Side-chain replacements in a nanobody designed against a PqqD family protein

The target was a PqqD family protein from the Terrabacteria group, possibly a single domain of it.

Target sequence: MSAPFLAAELDGEVVLLDVAKARLIHLDSAARRVWEACEGRTTAEMTATLGGPEQHLAESLRSLADAGVLWEEDGRWRRASLRWVGPR

Starting nanobody, numbered sequentially along the chain: QVQLVESGGGSVQAGGSLRLSCAASGSISSFNSVGWFRQAPGKEREGVAALLPKSGITYYADSVKGRFTVSLDNAKNTVYLQMNSLKPEDTALYYCAANNRRFIISLQADDYDYWGQGTQVTVSA

The predicted pose of the binder on its target:
């Protein structure tokens, strides 16, 4: 299994560290809402929940998948495993 | 067809400052990430600093934190690397690089798709 992301909150946004690839992923508020809502849902279900054009949502999901923080399995989205770390 | 061109390199004594510039043939703010890398003779290319043009988020290698600052001037379509308190170990060929991989900020060269030709920085003791 891939190594988990380490996650921290910064001013309502999320920063993820991809431990395996030594890179950061920054989710602004809009991307965070998509990422938080995606688990176990189809794109259509997410459109109903989040609103807005389905095309824009689909492109956000694809970009998040390219970053490795979610993927589609049998038509439903899955979030990558992560571990929250506190601010210091 | 995107071209990145570095400038501002040169020779300086330890403790000095230089400012590097990276100009793009297209809009530099259209990239998801812009980074600075360096390579000294006989060493691997290493990431120095990165900036996400749309959010302003920056990330620095530990070896340059507090001494180097990356910034964007949208009006001039240019990313800068301000290098202060330069040391001989900063001597390297400095590269500007960019990618279109949304959300990612990285100091890993493999995450960058577009590269400039480099500008030489030499810091004498």
């Amino acid at each position: 299994m891939s190594a988990p992301f380490l996650a921290a909150e910064l001013d309502g946004e999320v920063v993820l560290l991809d431990v395996a690839k030594a890179r950061l992923i920054h989710l602004d508020s809009a991307a965070r809402r998509v990422w938080e809502a995606c688990e176990g849902r189809t794109t259509a279900e997410m459109t109903a929940t989040l609103g807005g054009p389905e095309q824009h949502l689909a492109e956000s999901l694809r970009s998040l998948a390219d970053a490795g923080v979610l993927w589609e399995e049998d038509g439903r989205w899955r979030r990558a495993s992560l571990r929250w770390v506190g601010p210091r | 067809q995107v071209q990145l061109v570095e400038s501002g390199g040169g020779s300086v004594q330890a403790g000095g400052s230089l400012r590097l510039s990276c100009a793009a043939s297209g809009s530099i703010s259209s990239f998801n990430s812009v980074g600075w890398f360096r390579q000294a003779p006989g060493k691997e290319r290493e990431g120095v600093a990165a900036l996400l043009p749309k959010s302003g988020i920056t990330y620095y290698a530990d070896s340059v934190k507090g001494r180097f600052t990356v910034s964007l001037d949208n009006a001039k379509n240019t990313v800068y690397l301000q290098m202060n308190s330069l040391k001989p170990e900063d001597t390297a060929l400095y590269y500007c690089a960019a990618n279109n991989r949304r959300f990612i900020i990285s100091l890993q060269a493999d995450d960058y798709d577009y590269w400039g030709q480099g500008t030489q920085v030499t810091v004498s003791a």

All structures and binding outcomes below were predicted by a model, and none was measured experimentally.

1. The replacement S106F, in CDR3 of the starting design, brought a large predicted loss. The binder's Ser106 had only grazed the target's Arg23, and with phenylalanine there the model could not place the nanobody reliably. A bulky ring may not have fitted so close to the target's strand. The starting sequence remained the working design.

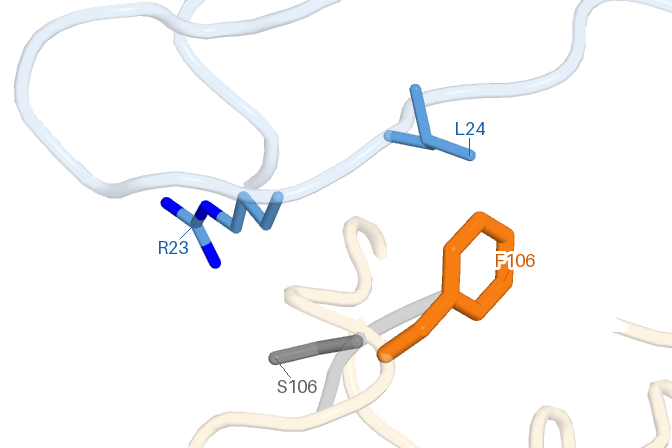
S106F laid onto the earlier design's pose near target Arg23 and Leu24, with the old side chain gray, the new one orange and the target's residues blue. Each close-up shows one of several predicted models, with close polar atoms joined by dashes; the text follows the consensus of the predictions, so the two can differ.

2. With F103N, also in CDR3, the design scored far below the working design in the prediction. The binder's Phe103 had made a backbone hydrogen bond to target His26 while its ring lay against Leu27, Ala31, Ser63 and Leu64. The variant had no dependable pose, plausibly because a small, polar amide could not fill this largely nonpolar site between strand and helices.

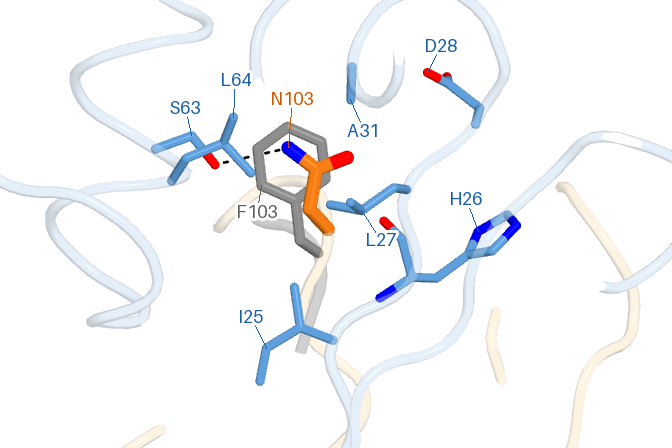
F103N among target His26, Leu27, Ala31, Ser63 and Leu64.

3. The CDR2 replacement Y59Q made the nanobody less likely to bind, by the model. Its Tyr59 had rested against target Leu24, whereas the glutamine variant's position was uncertain. A flexible polar chain probably covered the leucine less well than a broad aromatic ring.

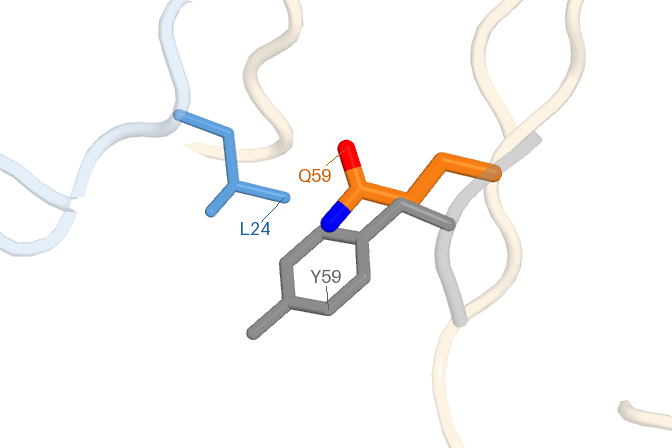
Y59Q beside target Leu24.

4. A design combining I105V, S106N and D111E in CDR3 underperformed badly in silico. The binder's Ile105 had held target Leu24 through both a backbone hydrogen bond and side-chain contact, Ser106 had brushed Arg23, and Asp111 had formed a salt bridge with that arginine. No trustworthy complex emerged. Shortening the isoleucine, enlarging the serine or lengthening the acid could each have spoiled the fit.

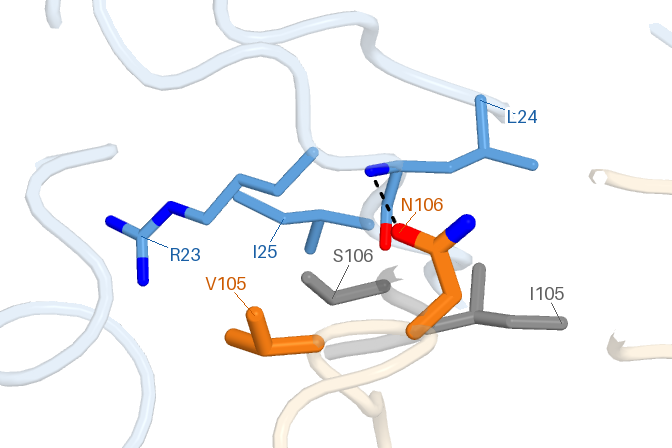
I105V and S106N along target Arg23, Leu24 and Ile25.

5. Together, the CDR3 replacements R102S, I104Y and Q108Y came out far behind in the prediction. In the working design, Arg102 had leaned on the target's helical Ser63, Ile104 had sat against Arg23 and Ala67, and Gln108 had skimmed Lys21 and Ala22. The variant could not be positioned with confidence. Lost reach toward the helix or crowding by the new rings might explain this, but the effects were not separable.

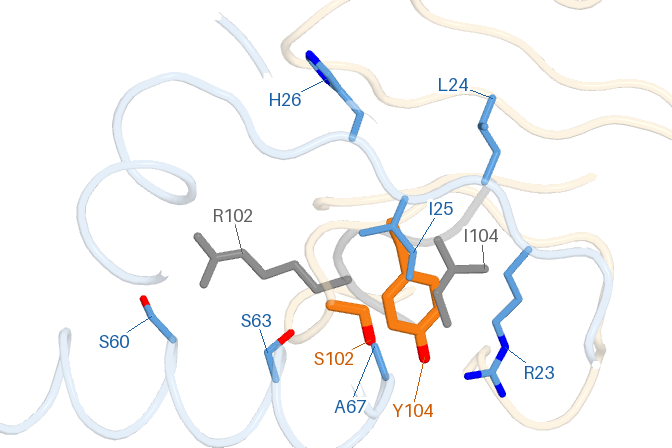
I104Y and R102S near target Arg23, Ser60, Ser63 and Ala67.

6. Q108S left the predicted outcome essentially unchanged. Serine gave up the faint contact that the binder's glutamine had made with target Lys21 and Ala22, which suggested that this contact had contributed little. The replacement was not kept.

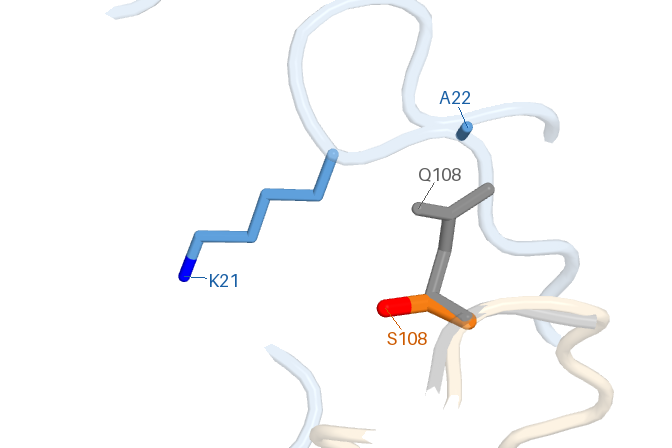
Q108S near target Lys21 and Ala22.

7. The design carrying N99H, in CDR3, outperformed the starting sequence in silico and became the working design. Neither asparagine nor histidine touched the target consistently, and the binder's Ile105 even lost its side-chain contact with target Leu24. The contacts did not explain the gain, although an effect on the loop's shape was conceivable.

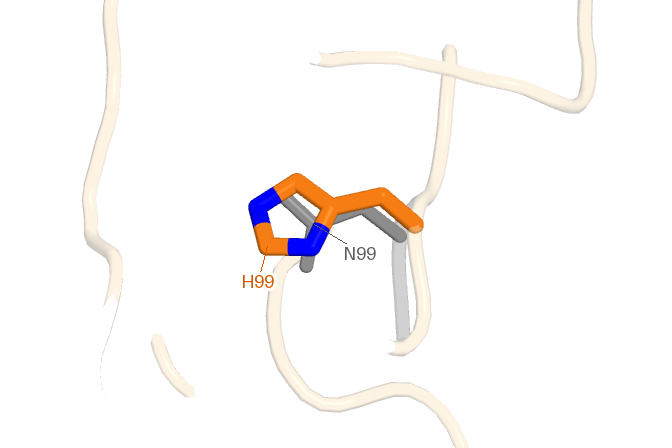
N99H, with no target residue close enough to be drawn.

8. Q108N produced a large predicted gain and was carried forward. The binder's Gln108, which by now lay against target Lys21, gave way to an asparagine that hydrogen-bonded to the lysine's backbone. Elsewhere, binder Tyr59 reached target Leu17, Arg102 formed a hydrogen bond with target Ser60, and Ile105 regained its side-chain contact with target Leu24. Asparagine is one methylene shorter than glutamine and longer than serine, so it may have held a polar group at just the distance needed to settle the loop.

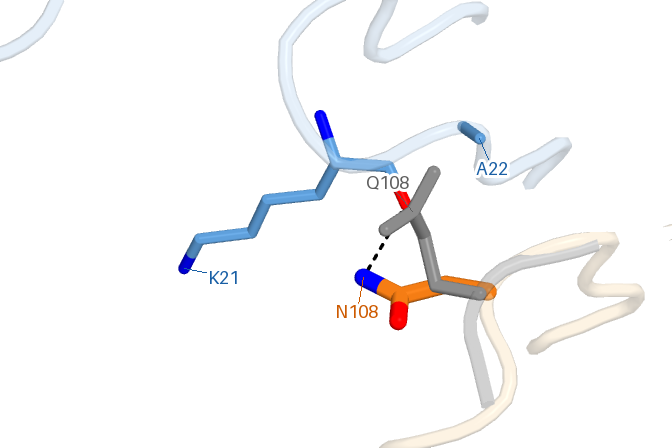
Q108N beside target Lys21 and Ala22.

9. After I105W, the nanobody was much less likely to bind, by the model. Its Ile105 had paired with the backbone of target Leu24 and touched that side chain, but the tryptophan variant found no reliable placement. Backbone pairing demands a close approach, which the large indole may have obstructed.

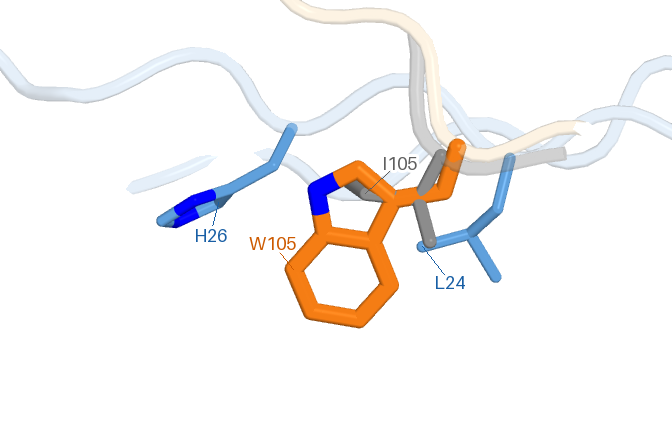
I105W near target Leu24 and His26.

10. F103N, now made in a working design containing His99 and Asn108, incurred a large predicted loss. The binder's Asn103 kept the backbone pairing with target His26 and added hydrogen bonds to that residue's backbone and to Ser63. However, the ring's contacts with target Ala31, Ser63 and Leu64 disappeared, as did the salt bridge from binder Arg101 to target Asp66 and the bond from binder Arg102 to target Ser60. New hydrogen bonds apparently could not compensate for the missing nonpolar bulk.

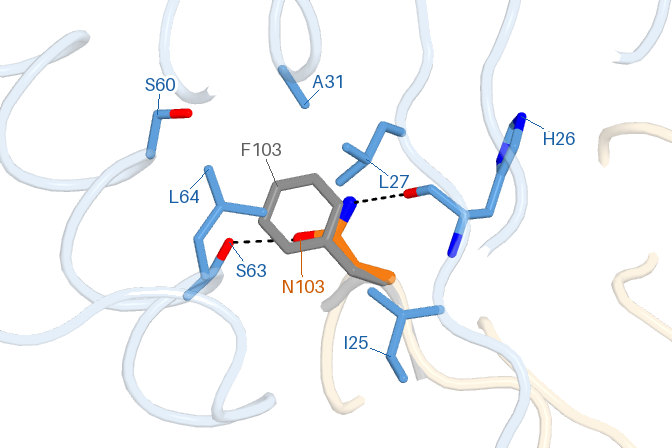
F103N with target His26, Ala31, Ser60, Ser63 and Leu64.

11. The CDR3 combination F103Y, I104L and L107V scored far below the working design in the prediction. The binder's Tyr103 preserved the phenylalanine's contacts and added a hydrogen bond to target Ser60, while Leu104 still met Arg23 but exchanged Ala67 for Ile25. Binder Val107 only grazed target Ala22, with which Leu107 had shared a backbone hydrogen bond. In CDR2, Ile57 came away from target His26, and Tyr59 from Leu17 and Ala22. These modest chemical changes seemed to have shifted the binder along the strand, though none could be blamed individually.

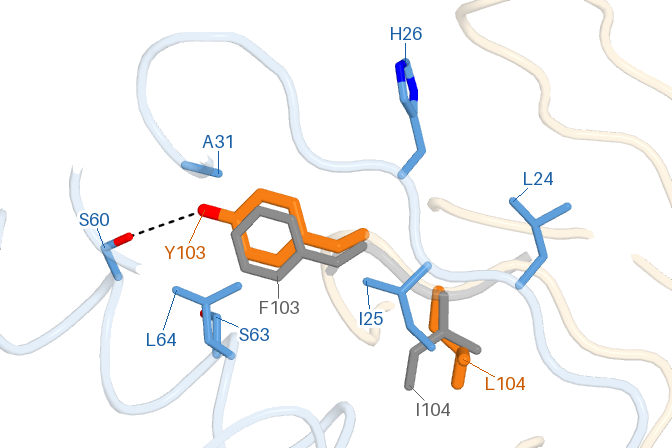
F103Y and I104L near target Ile25, His26, Ala31, Ser60, Ser63 and Leu64.

12. A design with S33A in CDR1, I57R in CDR2 and A109P in CDR3 fell far behind in the prediction. Binder positions 33 and 109 had no lasting target contact before or after. Arg57 hydrogen-bonded to target His26, against which the isoleucine had rested, and binder Phe103 reached target Leu27, but binder Tyr59 lost target Leu17, Ala22 and Arg23. The long, charged arginine may have displaced the nearby tyrosine, but it was not tested alone.

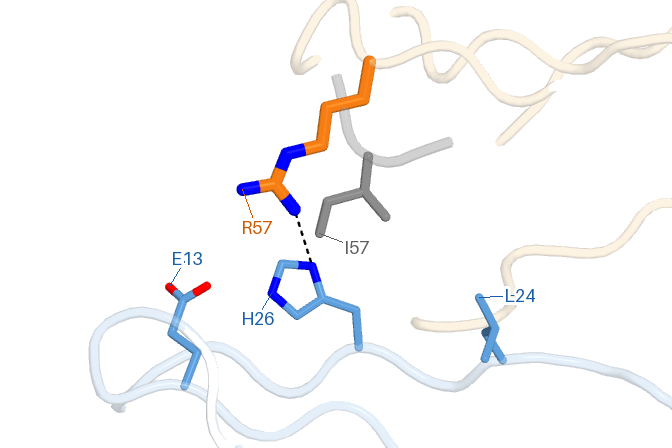
I57R near target Glu13, Leu24 and His26.

13. G56L in CDR2, with N100R and D113A in CDR3, made the nanobody more likely to bind, by the model, and all three entered the working design. None of these positions touched the target steadily in either form, though binder Phe103 gained contact with target Leu27. Altered loop shape or a more positive net charge might have contributed, but the contacts established neither a cause nor which replacement mattered.

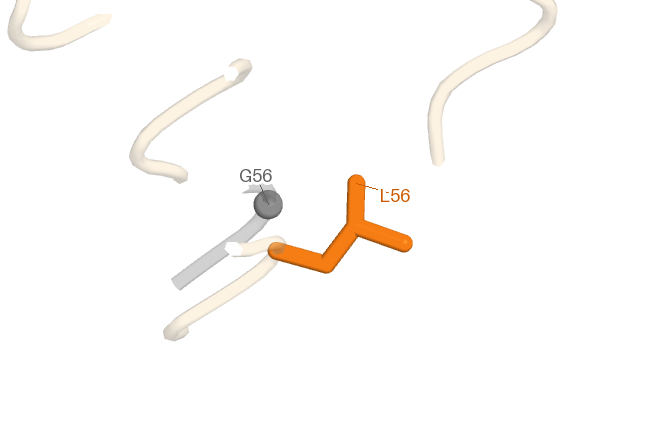
G56L, with no target residue within drawing range.

14. A109P on its own scored level with the working design in the prediction and was not retained. Neither residue engaged the target, and CDR3 appeared to tolerate proline's constrained backbone here. This made it a less likely cause of the loss in design 12, although the background had since changed.

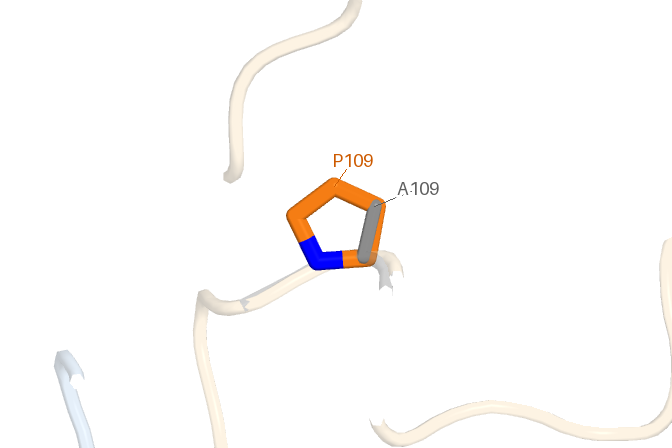
A109P, with no target residue near enough to show.

15. The CDR3 replacement D110R yielded neither a predicted gain nor a loss, and was set aside. Both the binder's aspartate and the arginine stayed clear of the target, which probably explained why reversing the charge mattered so little.

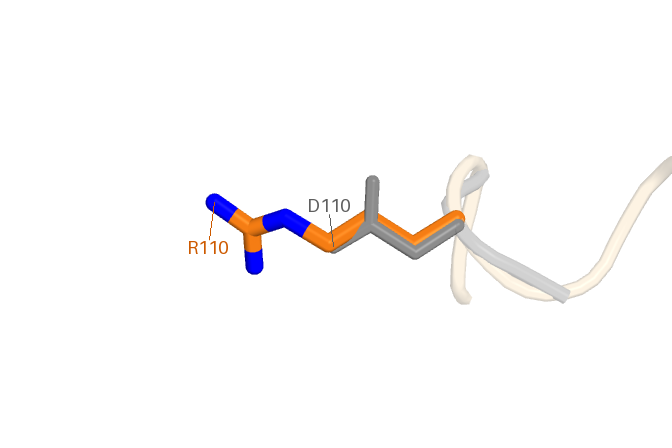
D110R, with no target residue close enough to appear.

16. Combining S33A in CDR1, P53I in CDR2 and D110R gave a design that underperformed in silico. None of these positions contacted the target steadily, yet binder Phe103 slipped off target Leu27. Because D110R alone had been neutral, suspicion fell on the other replacements or on the combination. Removing a hydroxyl or a rigid proline could have loosened the loops, but the contacts left this unresolved.

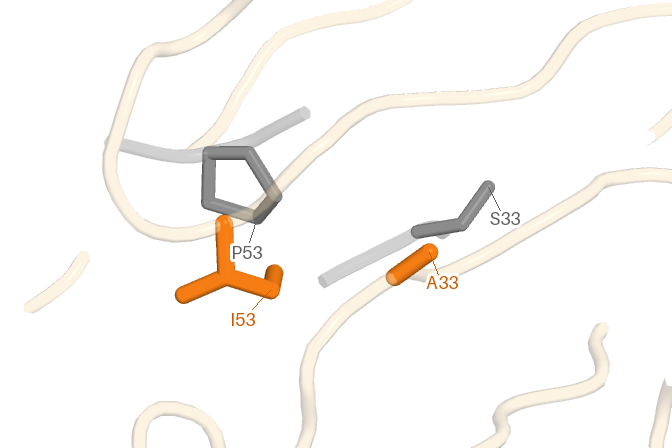
S33A and P53I, with no target residue in drawing range.

17. Y59L led to a predicted loss. The binder's Tyr59 had spread across target Leu17, Ala22, Arg23 and Leu24, whereas leucine reached only Leu24. Taken with the glutamine result, this suggested that the site called for the breadth of a ring, and that hydrophobicity alone was insufficient.

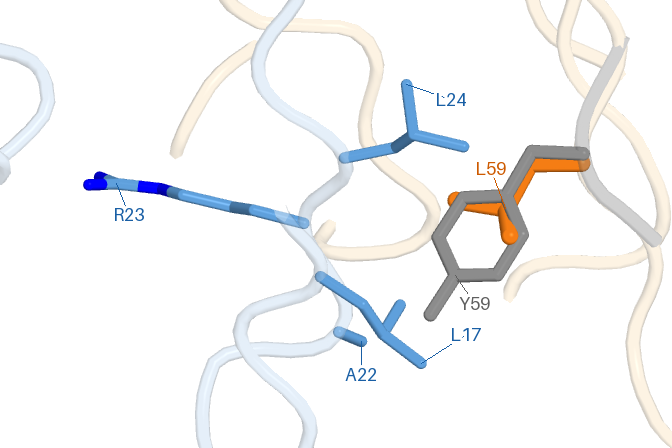
Y59L against target Leu17, Ala22, Arg23 and Leu24.

18. With S55D in CDR2, the nanobody was about as likely to bind as before, by the model. The aspartate lay against target His26, which the serine had scarcely reached, but formed no steady hydrogen bond or salt bridge. The added contact may have been offset by the cost of partly shielding a charge from water. Ser55 was retained.

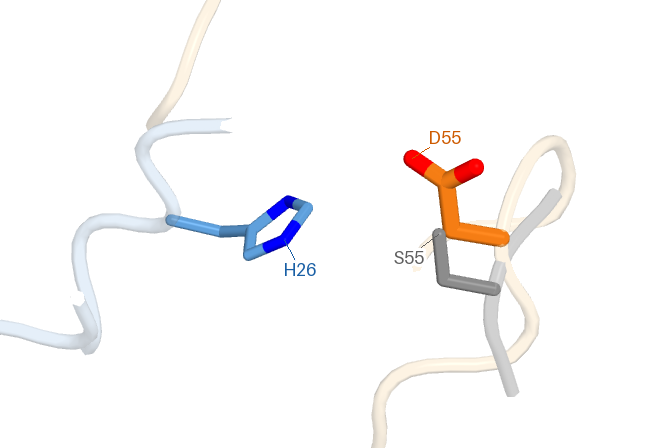
S55D next to target His26.

19. The CDR3 replacement R101Y came out behind in the prediction. The binder's Arg101 had formed a salt bridge with target Asp66, despite lying near the similarly charged Arg23. Tyrosine made no steady target contact, and binder Phe103 lost target Leu27. The attraction to Asp66 had presumably outweighed the nearby repulsion.

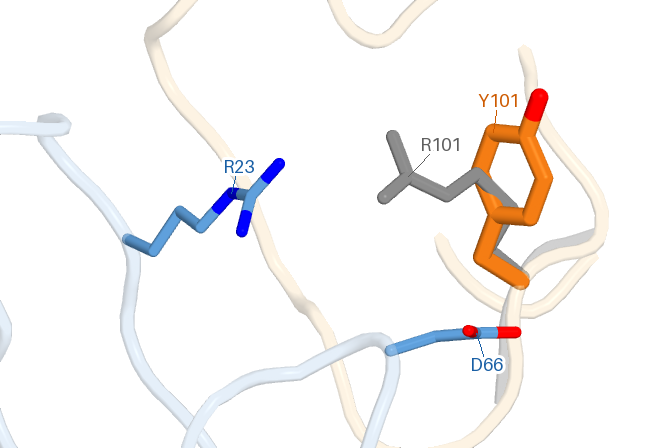
R101Y near target Arg23 and Asp66.

The best design overall was design 13, which carried G56L, N99H, N100R, Q108N and D113A. It scored far above the starting nanobody in the prediction, and its interface was modelled with confidence.

Final nanobody sequence: QVQLVESGGGSVQAGGSLRLSCAASGSISSFNSVGWFRQAPGKEREGVAALLPKSLITYYADSVKGRFTVSLDNAKNTVYLQMNSLKPEDTALYYCAAHRRRFIISLNADDYAYWGQGTQVTVSA

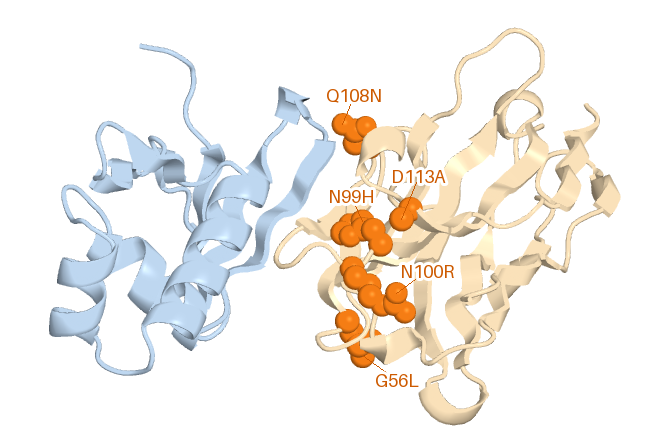
The final complex, with the target pale blue, the binder pale orange and the side chains that differ from the start as orange spheres.

The predictions favored a CDR3 that ran along the target's strand, with binder Phe103, Ile105 and Leu107 making backbone hydrogen bonds to target His26, Leu24 and Ala22. Position 103 was best served by a nonpolar ring against target Leu27, Ala31, Ser63 and Leu64. Isoleucine was the best residue seen at both 104, beside target Arg23 and Ala67, and 105, beside Leu24. In CDR2, the model preferred a broad tyrosine at 59, covering target Leu17 and Ala22 to Leu24, while binder Leu52 and Ile57 supplied aliphatic contact with target His26, the isoleucine also reaching Leu10.

Among polar contacts, the predictions favored a short amide at binder position 108 for the backbone of target Lys21, and a positive side chain at 101 for Asp66. Binder Arg102 at target Ser60 and Ser63, and Asp111 at target Arg23, persisted in the best design, although neither was varied alone. Its His99, and Leu56, Arg100 and Ala113 as a group, were favored without steady target contact. The model disfavored large rings at 105 or 106, smaller non-aromatic residues at 59 or 103, and tyrosine in place of Arg101. Designs that gained a hydrogen bond while giving up nonpolar contact at 59 or 103 consistently came out behind.